The starting design is a 69-residue minibinder that lays its second helix across FdhD, a formate dehydrogenase accessory sulfurtransferase from Chloroflexota. Every structure here is predicted, and every verdict on binding is computed from those structures rather than measured.

Target sequence: MDVWLERDIEIPALRIVTSGCSGGTTFEDVLGVHHRVESNLRITPQQVTALMAALSRAAVLYKRAGGMHTAALAEAEDEVRLVCTAEDVGRHNTLDKIAGACLRGGQPMRDRILMTSGRVSSEMVNKVARMGVPIVISPTSPTSLSVQLARAWGITLIGYTRRRSFRVFAAAERIVGDGG

Starting binder: MTSEEFYKKAEENGISEDVADFVFQRAYFEYGLFDDDADEPILSKEELIDLISKNYGIDKETLKKILGI

Predicted complex (target, then binder):
């Protein structure tokens, strides 16, 4: 149960979770006023695993040097399609690269899906929120704080993604198809 | 072993989260650890351990312990 945060207190942790902005920009300037992601995007469980498989294929191509994280922005209409991919030694930097590529290429990030090869942190959820991306998929456990933020900001957070299973930590309404 | 348990063991053995993430990626993508339905692994257990030890400077006994293999 998420009893804690969004009804009764400001979120002071937002200033902490954007630690990468310490270089002279206030957290308020970086975070902006509207953190909640609004999207009618829906995907199926089969699309979740297909998206992770697509990242897995991309990660194999880019991991030959070792020490690299991979992220991809995708759409899932009739078939999954990678809009762009990014690799970096820093998992958080992969999101900055995706945002930059989309901005340069005129590609919207709203109503799309982000997949990452690494563990989702609170800083990553903050970046996802700023990008307007409603769904994040990872092969492993997210951090406890990332789950809290994803719930507060209406971001579908998926972890433990395997070939035939995954766990939804936040905003599960975006995953459709009979789950029961 | 869950990946959450892996990150906890890695931390207890002095491995940073960033390095632990690289170890997880190799185990997951190259060996199929943490994925019960993975296809035939690209690397053997020994190859995975050797690769990670060489690339990240983690001794092999620690790797076996934190990966549960």
């Amino acid at each position: 149960m998420d009893v804690w945060l969004e009804r009764d207190i400001e979120i002071p942790a937002l200033r902490i979770v954007t630690s990468g902005c310490s270089g002279g920009t206030t957290f308020e300037d970086v975070l902006g006023v509207h953190h909640r992601v609004e999207s009618n995007l829906r995907i199926t469980p089969q699309q979740v695993t297909a998206l992770m498989a697509a990242l897995s294929r991309a990660a194999v191509l880019y991991k030959r040097a070792g020490g690299m994280h991979t992220a991809a922005l995708a759409e899932a209409e009739d078939e999954v399609r990678l809009v762009c991919t990014a690799e970096d030694v820093g998992r958080h930097n992969t999101l900055d690269k995706i945002a930059g590529a989309c901005l340069r290429g005129g590609q919207p990030m709203r109503d799309r899906i982000l997949m990452t090869s690494g563990r989702v942190s609170s800083e990553m959820v903050n970046k996802v929120a700023r990008m307007g991306v409603p769904i994040v998929i990872s092969p492993t456990s997210p951090t406890s704080l990332s789950v809290q933020l994803a719930r507060a900001w209406g971001i579908t957070l998926i972890g433990y993604t395997r070939r035939r299973s995954f766990r939804v930590f936040a905003a599960a309404e975006r995953i459709v198809g009979d789950g029961g | 072993m869950t990946s959450e348990e892996f990150y906890k063991k890695a931390e207890e053995n002095g491995i940073s989260e960033d390095v632990a993430d690289f170890v997880f990626q190799r185990a997951y993508f190259e060996y199929g650890l943490f994925d019960d339905d993975a296809d035939e692994p690209i690397l053997s257990k020994e190859e995975l351990i050797d690769l990670i030890s060489k690339n990240y400077g983690i001794d092999k006994e620690t790797l076996k312990k934190i990966l549960g293999i």

Along that helix, the binder's Asp21, Phe22 and Gln25 gather around the target's His69, while Phe24 and Tyr28 rest on the target's Pro139 and Phe29 on its Met52. The first helix meets the target's Arg119, Thr140 and Ser141, and an acidic binder loop runs beside the target's Arg162 to Arg164. Each design below edits the template, meaning the best design so far, and is compared with it.

## Design 1: D21N/D35E

Could D21N/D35E cost the binder some of its grip? Yes, the predicted grip loosens, and the binder has no reliable placement. In the template, Asp21 forms a salt bridge with the target's Arg91 and hydrogen-bonds to its Arg119 backbone, while Asp35 bonds to its Arg163 backbone. Asparagine removes a charge and glutamate adds length, so either edit could be responsible.

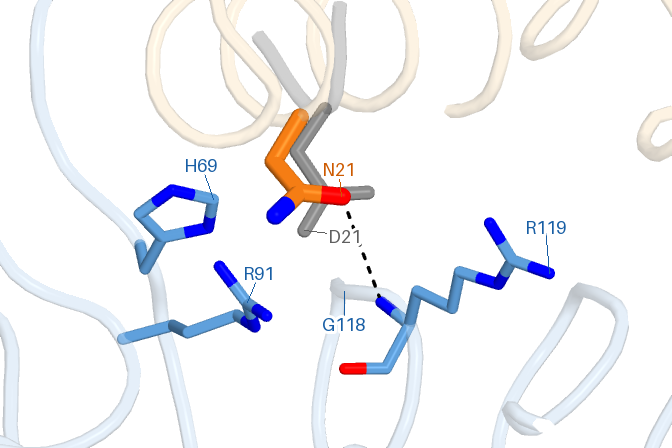
D21N beside the target's His69, Arg91, Gly118 and Arg119, with the old side chain gray, the new one orange and target residues blue. Here and below, any dashes link polar atoms that lie close in one sampled model; a bond that most other predictions lack is treated as absent in the text.

## Design 2: E30I/F34S

What happens if we go with E30I/F34S? Predicted binding weakens, and the pose is uncertain. The template's Glu30 only grazes the target's Lys63, and Phe34 bonds to the target's Arg162 through its backbone. Serine could keep that bond, so the old contacts offer no clear explanation.

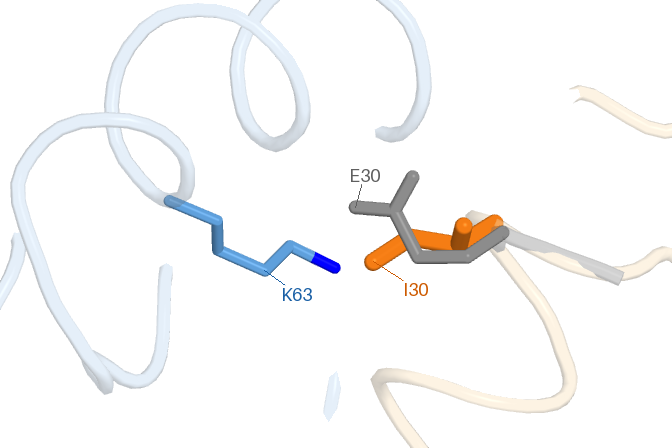
E30I near the target's Lys63.

## Design 3: Q25R

If only improvements count, does Q25R qualify? It doesn't; predicted binding falls, with no dependable pose. The binder's Gln25 hydrogen-bonds to the target's His69 and Ser117. Arginine is longer, positively charged and unable to accept hydrogen bonds with its side chain, so it probably fits this polar spot poorly.

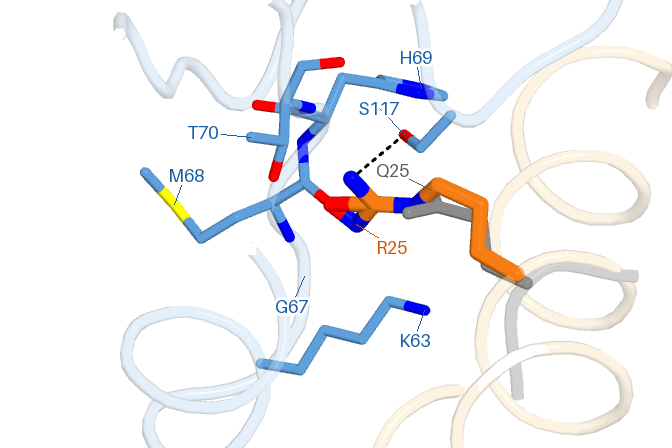
Q25R among the target's Lys63, Met68, His69 and Ser117.

## Design 4: Q25L/F29I/A38N

Could Q25L/F29I/A38N weaken the hold? Yes, the modelled hold slackens and the placement is doubtful. Leucine cannot make Gln25's hydrogen bonds, and isoleucine replaces the binder ring that lies against the target's Met52. The binder's Ala38 only brushes the target's Arg163. The first two edits are plausible causes, but neither is isolated.

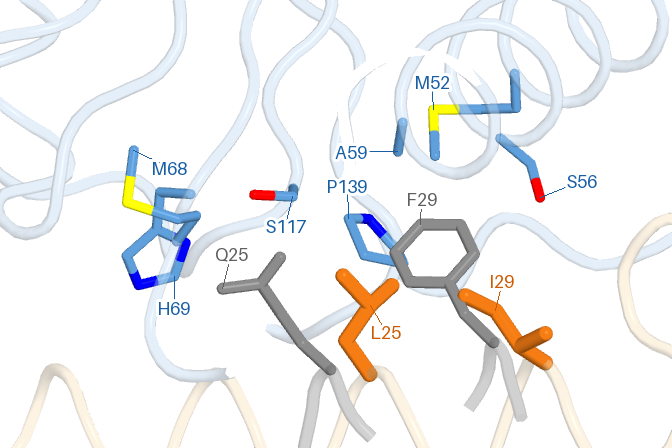
Q25L and F29I with the target's Met52, His69, Ser117 and Pro139.

## Design 5: Y28F/D37I

What does Y28F/D37I do to binding? It is predicted to weaken, and no trustworthy pose emerges. The binder's Tyr28 sits on the target's Pro139 and hydrogen-bonds to its Thr161 backbone; phenylalanine keeps the ring but lacks the hydroxyl. Isoleucine also removes the binder's Asp37 charge beside the target's Arg163 and Arg164. Either loss may matter.

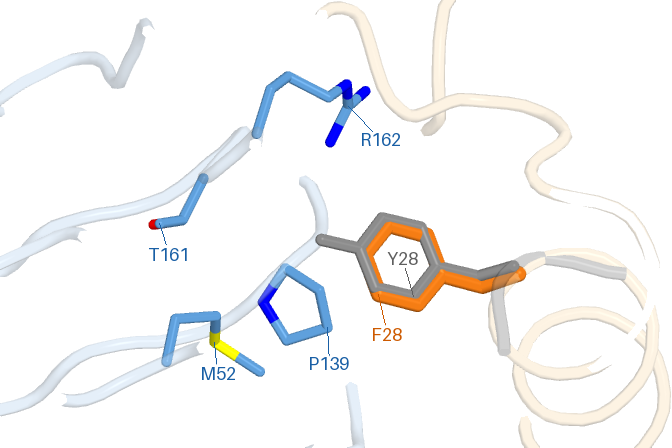
Y28F laid onto the template's pose, near the target's Pro139, Thr161 and Arg162.

## Design 6: E30A

With room only for gains, do we keep E30A? No, predicted binding drops and the binder's position is unsure. Since its Glu30 hardly reaches the target's Lys63, direct contacts explain little. Alanine may be too small to offer this basic patch anything in place of the charge.

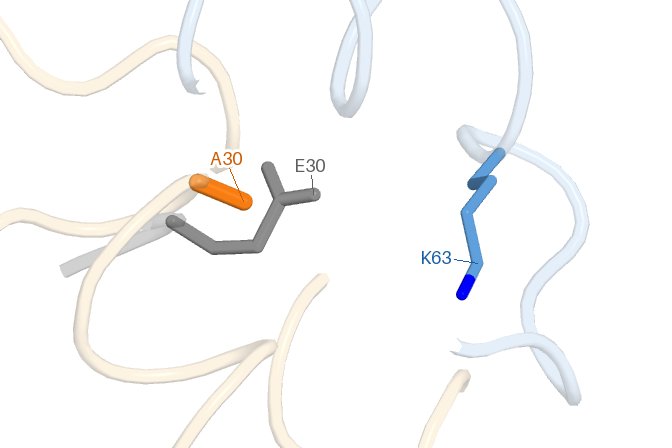
E30A beside the target's Lys63.

## Design 7: Y28M/Y56Q

Could Y28M/Y56Q loosen the grip? Yes, the computed grip is weaker, without a convincing pose. Methionine lacks both the ring and the hydroxyl that the binder's Tyr28 presents to the target's Pro139 and Thr161. The binder's Tyr56 merely skims the target's Gly66 and Gly67. Both replacements of Tyr28 remove its hydrogen bond, a suggestive pattern, though each comes with another edit.

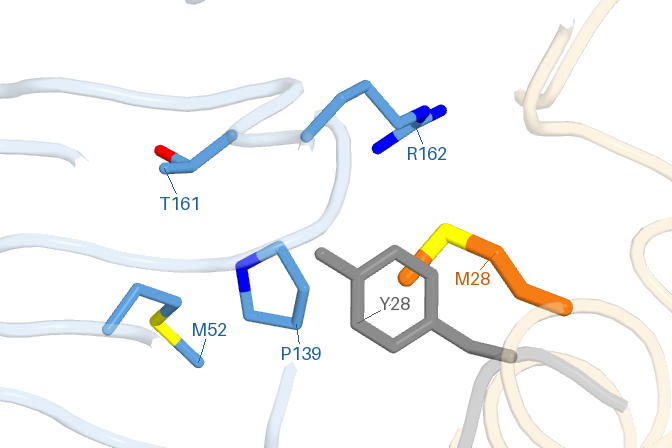
Y28M near the target's Met52, Pro139, Thr161 and Arg162.

## Design 8: R26H

What happens with R26H? Predicted binding improves greatly, and this becomes the template. The binder's Arg26 had hydrogen-bonded to the backbone of the target's Lys63, whereas His26 makes no lasting target contact. The binder's Glu17 also stops packing against the target's Arg91. These contacts do not explain the gain; perhaps it helps to remove a long, positive side chain from a positive surface.

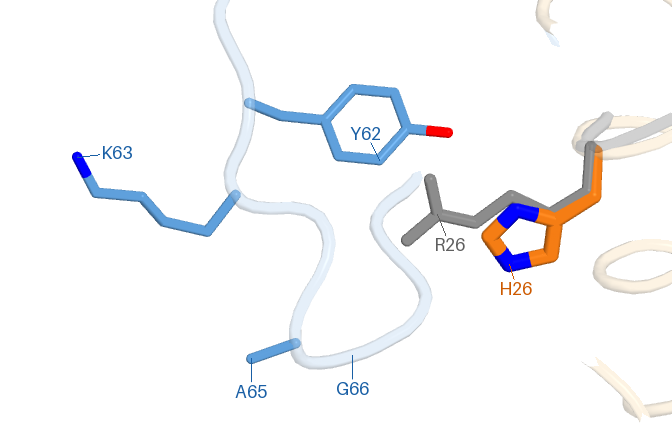
R26H near the target's Tyr62, Lys63, Ala65 and Gly66.

## Design 9: D21E/N55T

Does D21E/N55T earn a place as an improvement? No, predicted binding falls sharply. Glu21 keeps the charge but loses Asp21's salt bridge to the target's Arg91 and its hydrogen bonds to His69 and the Arg119 backbone. The binder's Glu17 loses its salt bridges too, while position 55 stays marginal with either residue. The extra carbon at 21 is the likelier cause, suggesting that reach matters as well as charge.

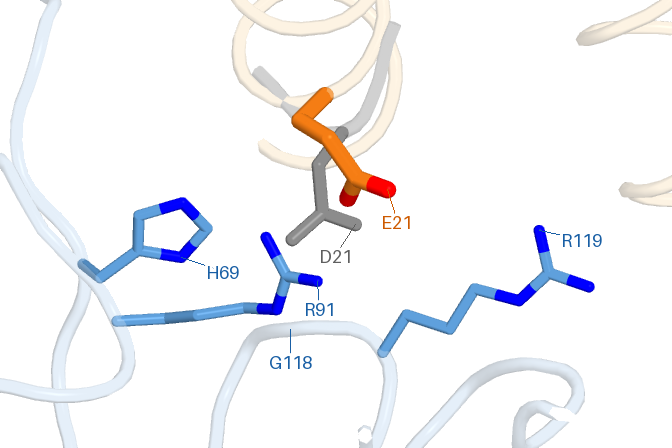
D21E among the target's His69, Arg91, Gly118 and Arg119.

## Design 10: Y7V/F22Y/L43S

Could Y7V/F22Y/L43S cost some grip? Yes, a great deal in the prediction, and the pose becomes unreliable. Valine shortens the binder's Tyr7, which lies against the target's Arg119 and Thr140. Tyrosine adds a hydroxyl where Phe22 fits against the target's Gly67, Met68, His69 and Val89. Leu43 has no regular target contact but might support the binder's fold. The three effects cannot be separated.

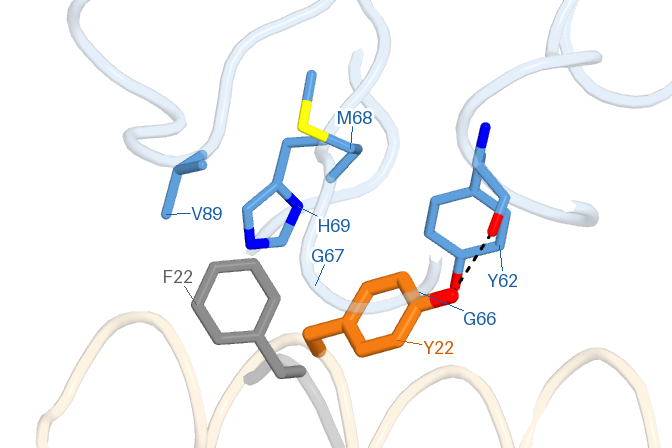
F22Y beside the target's Gly67, Met68, His69 and Val89.

## Design 11: T2D/E30F/N55R

What if we go with T2D/E30F/N55R? Predicted binding improves, and all three edits enter the template. The binder's Glu30, which had come to form a salt bridge with the target's Arg64, gives way to a ring lying on Val60, Lys63 and Arg64. Lysine and arginine have long hydrocarbon stems that can suit such a ring.

The binder's positions 2 and 55 previously made only glancing contact. Now Asp2 hydrogen-bonds to the target's Tyr160, and Arg55 rests on its Gly66. Nearby packing grows, although the binder's Asp21 and Tyr56 each lose a hydrogen bond. The credit belongs to the edits as a set.

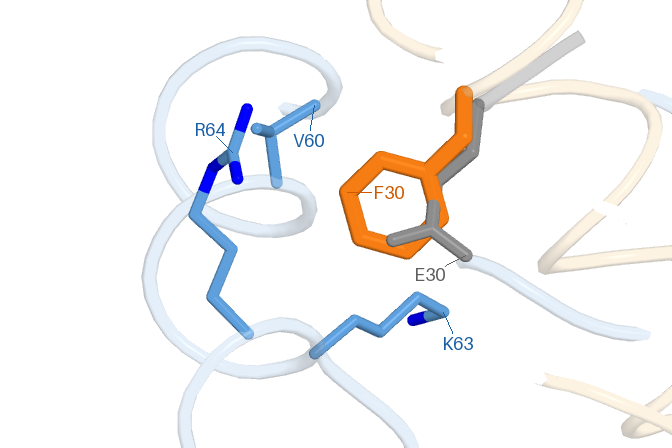
E30F against the target's Val60, Lys63 and Arg64.

## Design 12: F24N/F30L

If we can afford only improvements, does F24N/F30L qualify? It doesn't; predicted binding plunges and no credible pose remains. Two binder rings go at once: Phe24 from the target's Pro139 and Thr140, and Phe30 from its Val60, Lys63 and Arg64. The smaller replacements probably cover less surface, though their shares of the loss are unknown.

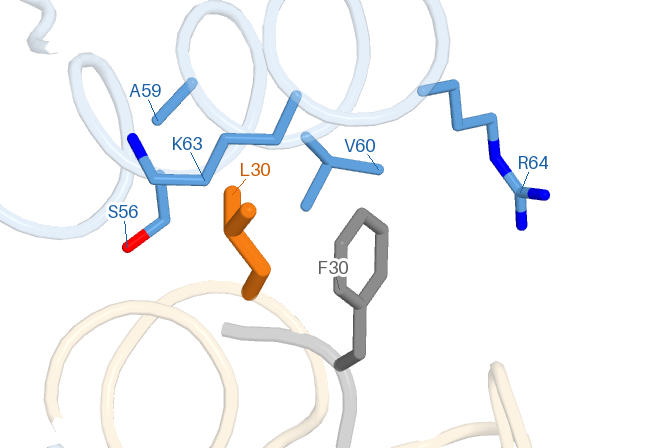
F30L laid onto the template's pose, near the target's Val60, Lys63 and Arg64.

## Design 13: A10L/H26Y

Could A10L/H26Y weaken the grip? No, the predicted grip tightens, and both edits are carried forward. Where the binder's His26 only brushed the target's Lys63 and Gly67, Tyr26 hydrogen-bonds to both backbones and packs against Lys63. It seems to supply reach without arginine's charge. The binder's position 10 has no persistent target contact either way, but Leu10 could help indirectly, so tyrosine cannot take sole credit.

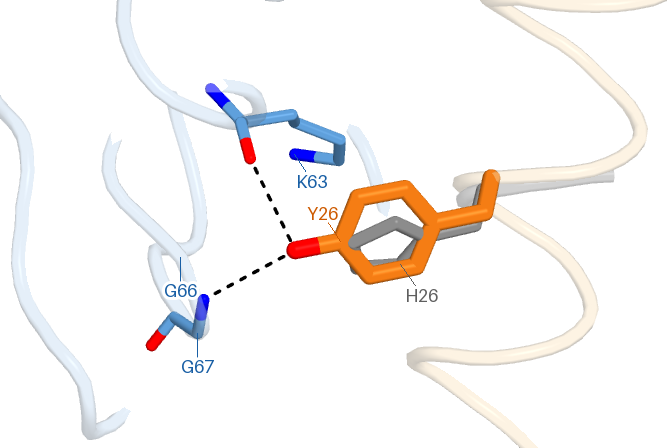
H26Y beside the target's Lys63, Gly66 and Gly67.

## Design 14: E40D

What happens to binding with E40D? It is predicted to weaken. Neither glutamate nor aspartate at this binder loop position keeps contact with the target, so the interface gives no explanation. The shorter side chain might alter the loop's preferred shape.

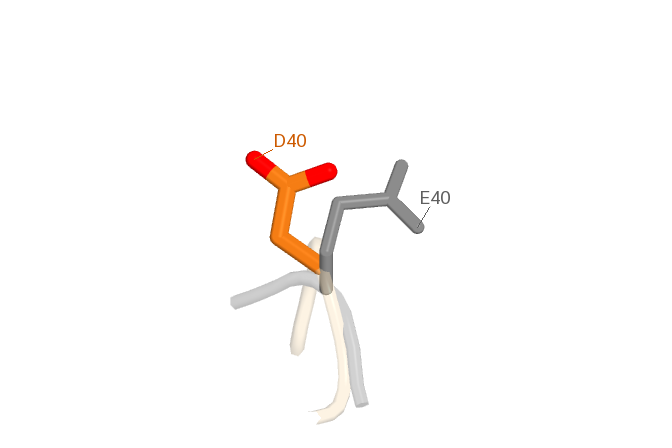
E40D, with no target residue close enough to draw.

## Design 15: F22Q/I52L/S53N

Does F22Q/I52L/S53N count as a gain? No, predicted binding is about level, so the template stays. The binder's Phe22 packs against the target's Gly67, Met68 and His69; Gln22 still touches Met68 and adds hydrogen bonds to its backbone and to Lys63. The binder's positions 52 and 53 stay off the interface, while its Ser3 and Tyr7 lose some contacts. Gains and losses may cancel.

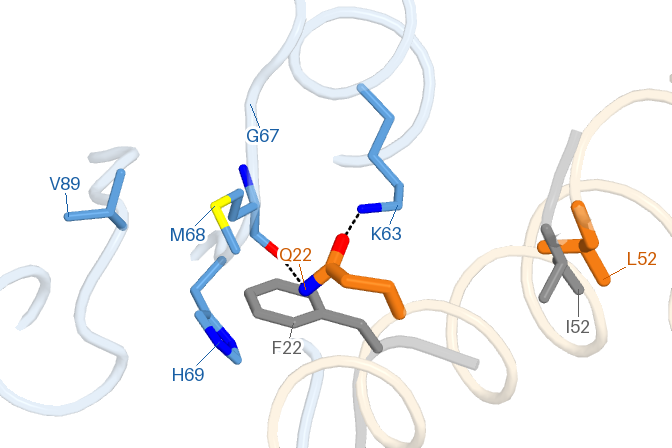
F22Q and I52L, with the target's Lys63, Gly67, Met68, His69 and Val89.

## Design 16: F29N

Could F29N cost the binder its hold? Yes, the predicted hold weakens severely. The template's Phe29 spans the target's Met52, Ser56, Ala59, Lys63 and Ser117. Asn29 reaches only Ser56, and the binder's neighbouring Gln25 and Phe30 lose some packing. A new hydrogen bond to Ser56 and a few gains elsewhere apparently cannot replace a ring that fills this site.

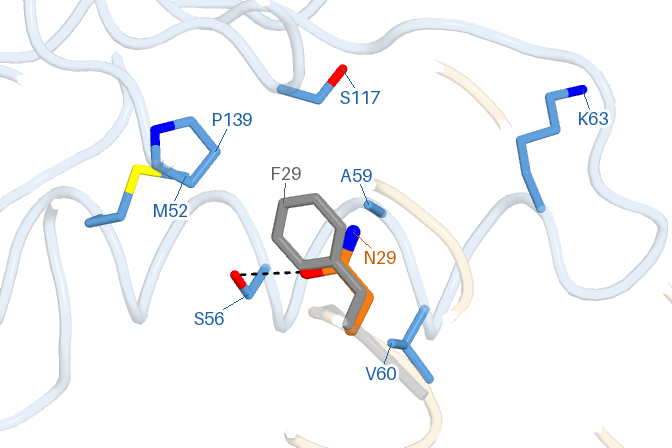
F29N among the target's Met52, Ser56, Ala59, Lys63 and Ser117.

## Design 17: F22Q

What happens with F22Q alone? Very little; predicted binding is roughly unchanged, and the template stands. The binder's Gln22 trades the ring's broader packing for hydrogen bonds to the target's Lys63, His69 and Met68 backbone, while the binder's Arg55 slips off the target's Gly66. Polar bonds appear to be a fair substitute for the ring here.

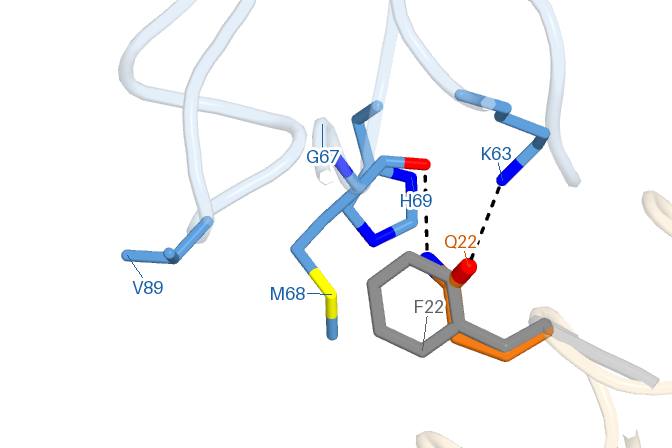
F22Q near the target's Lys63, Gly67, Met68, His69 and Val89.

## What this target wants

The best design overall is Design 13, carrying T2D/A10L/R26Y/E30F/N55R. It is predicted to bind far better than the starting design, with a confidently modelled interface.

Its sequence: MDSEEFYKKLEENGISEDVADFVFQYAYFFYGLFDDDADEPILSKEELIDLISKRYGIDKETLKKILGI

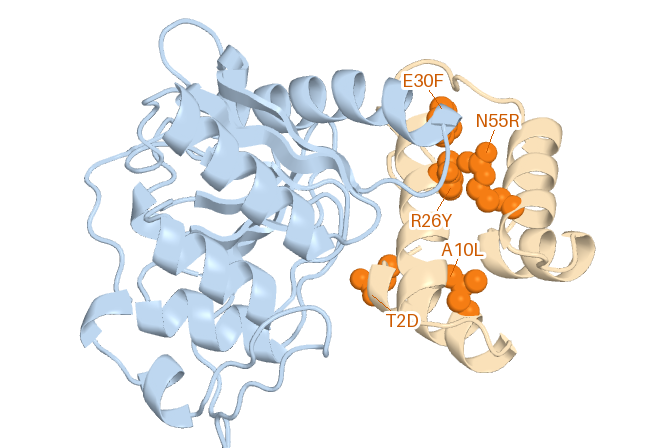
The whole final complex, with the target pale blue, the binder pale orange and side chains that differ from the start as orange spheres.

The predictions favor a second helix that pairs aromatic packing with well-placed polar groups. The clearest single-edit evidence supports the binder's Phe29 in the site around the target's Met52 and Ala59, and Gln25 beside the target's His69 and Ser117. Arginine is disfavored at both 25 and 26. Histidine improves on it at 26, and the best design has tyrosine there, bonding to the target's backbone.

With less certainty, because the edits came in groups, the predictions favor a short acid at binder position 21 facing the target's Arg91, Phe24 and Tyr28 over its Pro139, and Phe30 along its Val60, Lys63 and Arg64. Position 22 accepts phenylalanine or glutamine. At the edges, the best design places Asp2 on the target's Tyr160, Tyr7 on its Arg119 and Thr140, and loop aspartates beside its Arg162 to Arg164.

The predictions argue against shrinking the central rings, bringing positive charge to positions 25 and 26, or assuming that similar residues are interchangeable: even E40D, away from the target, lowers computed binding.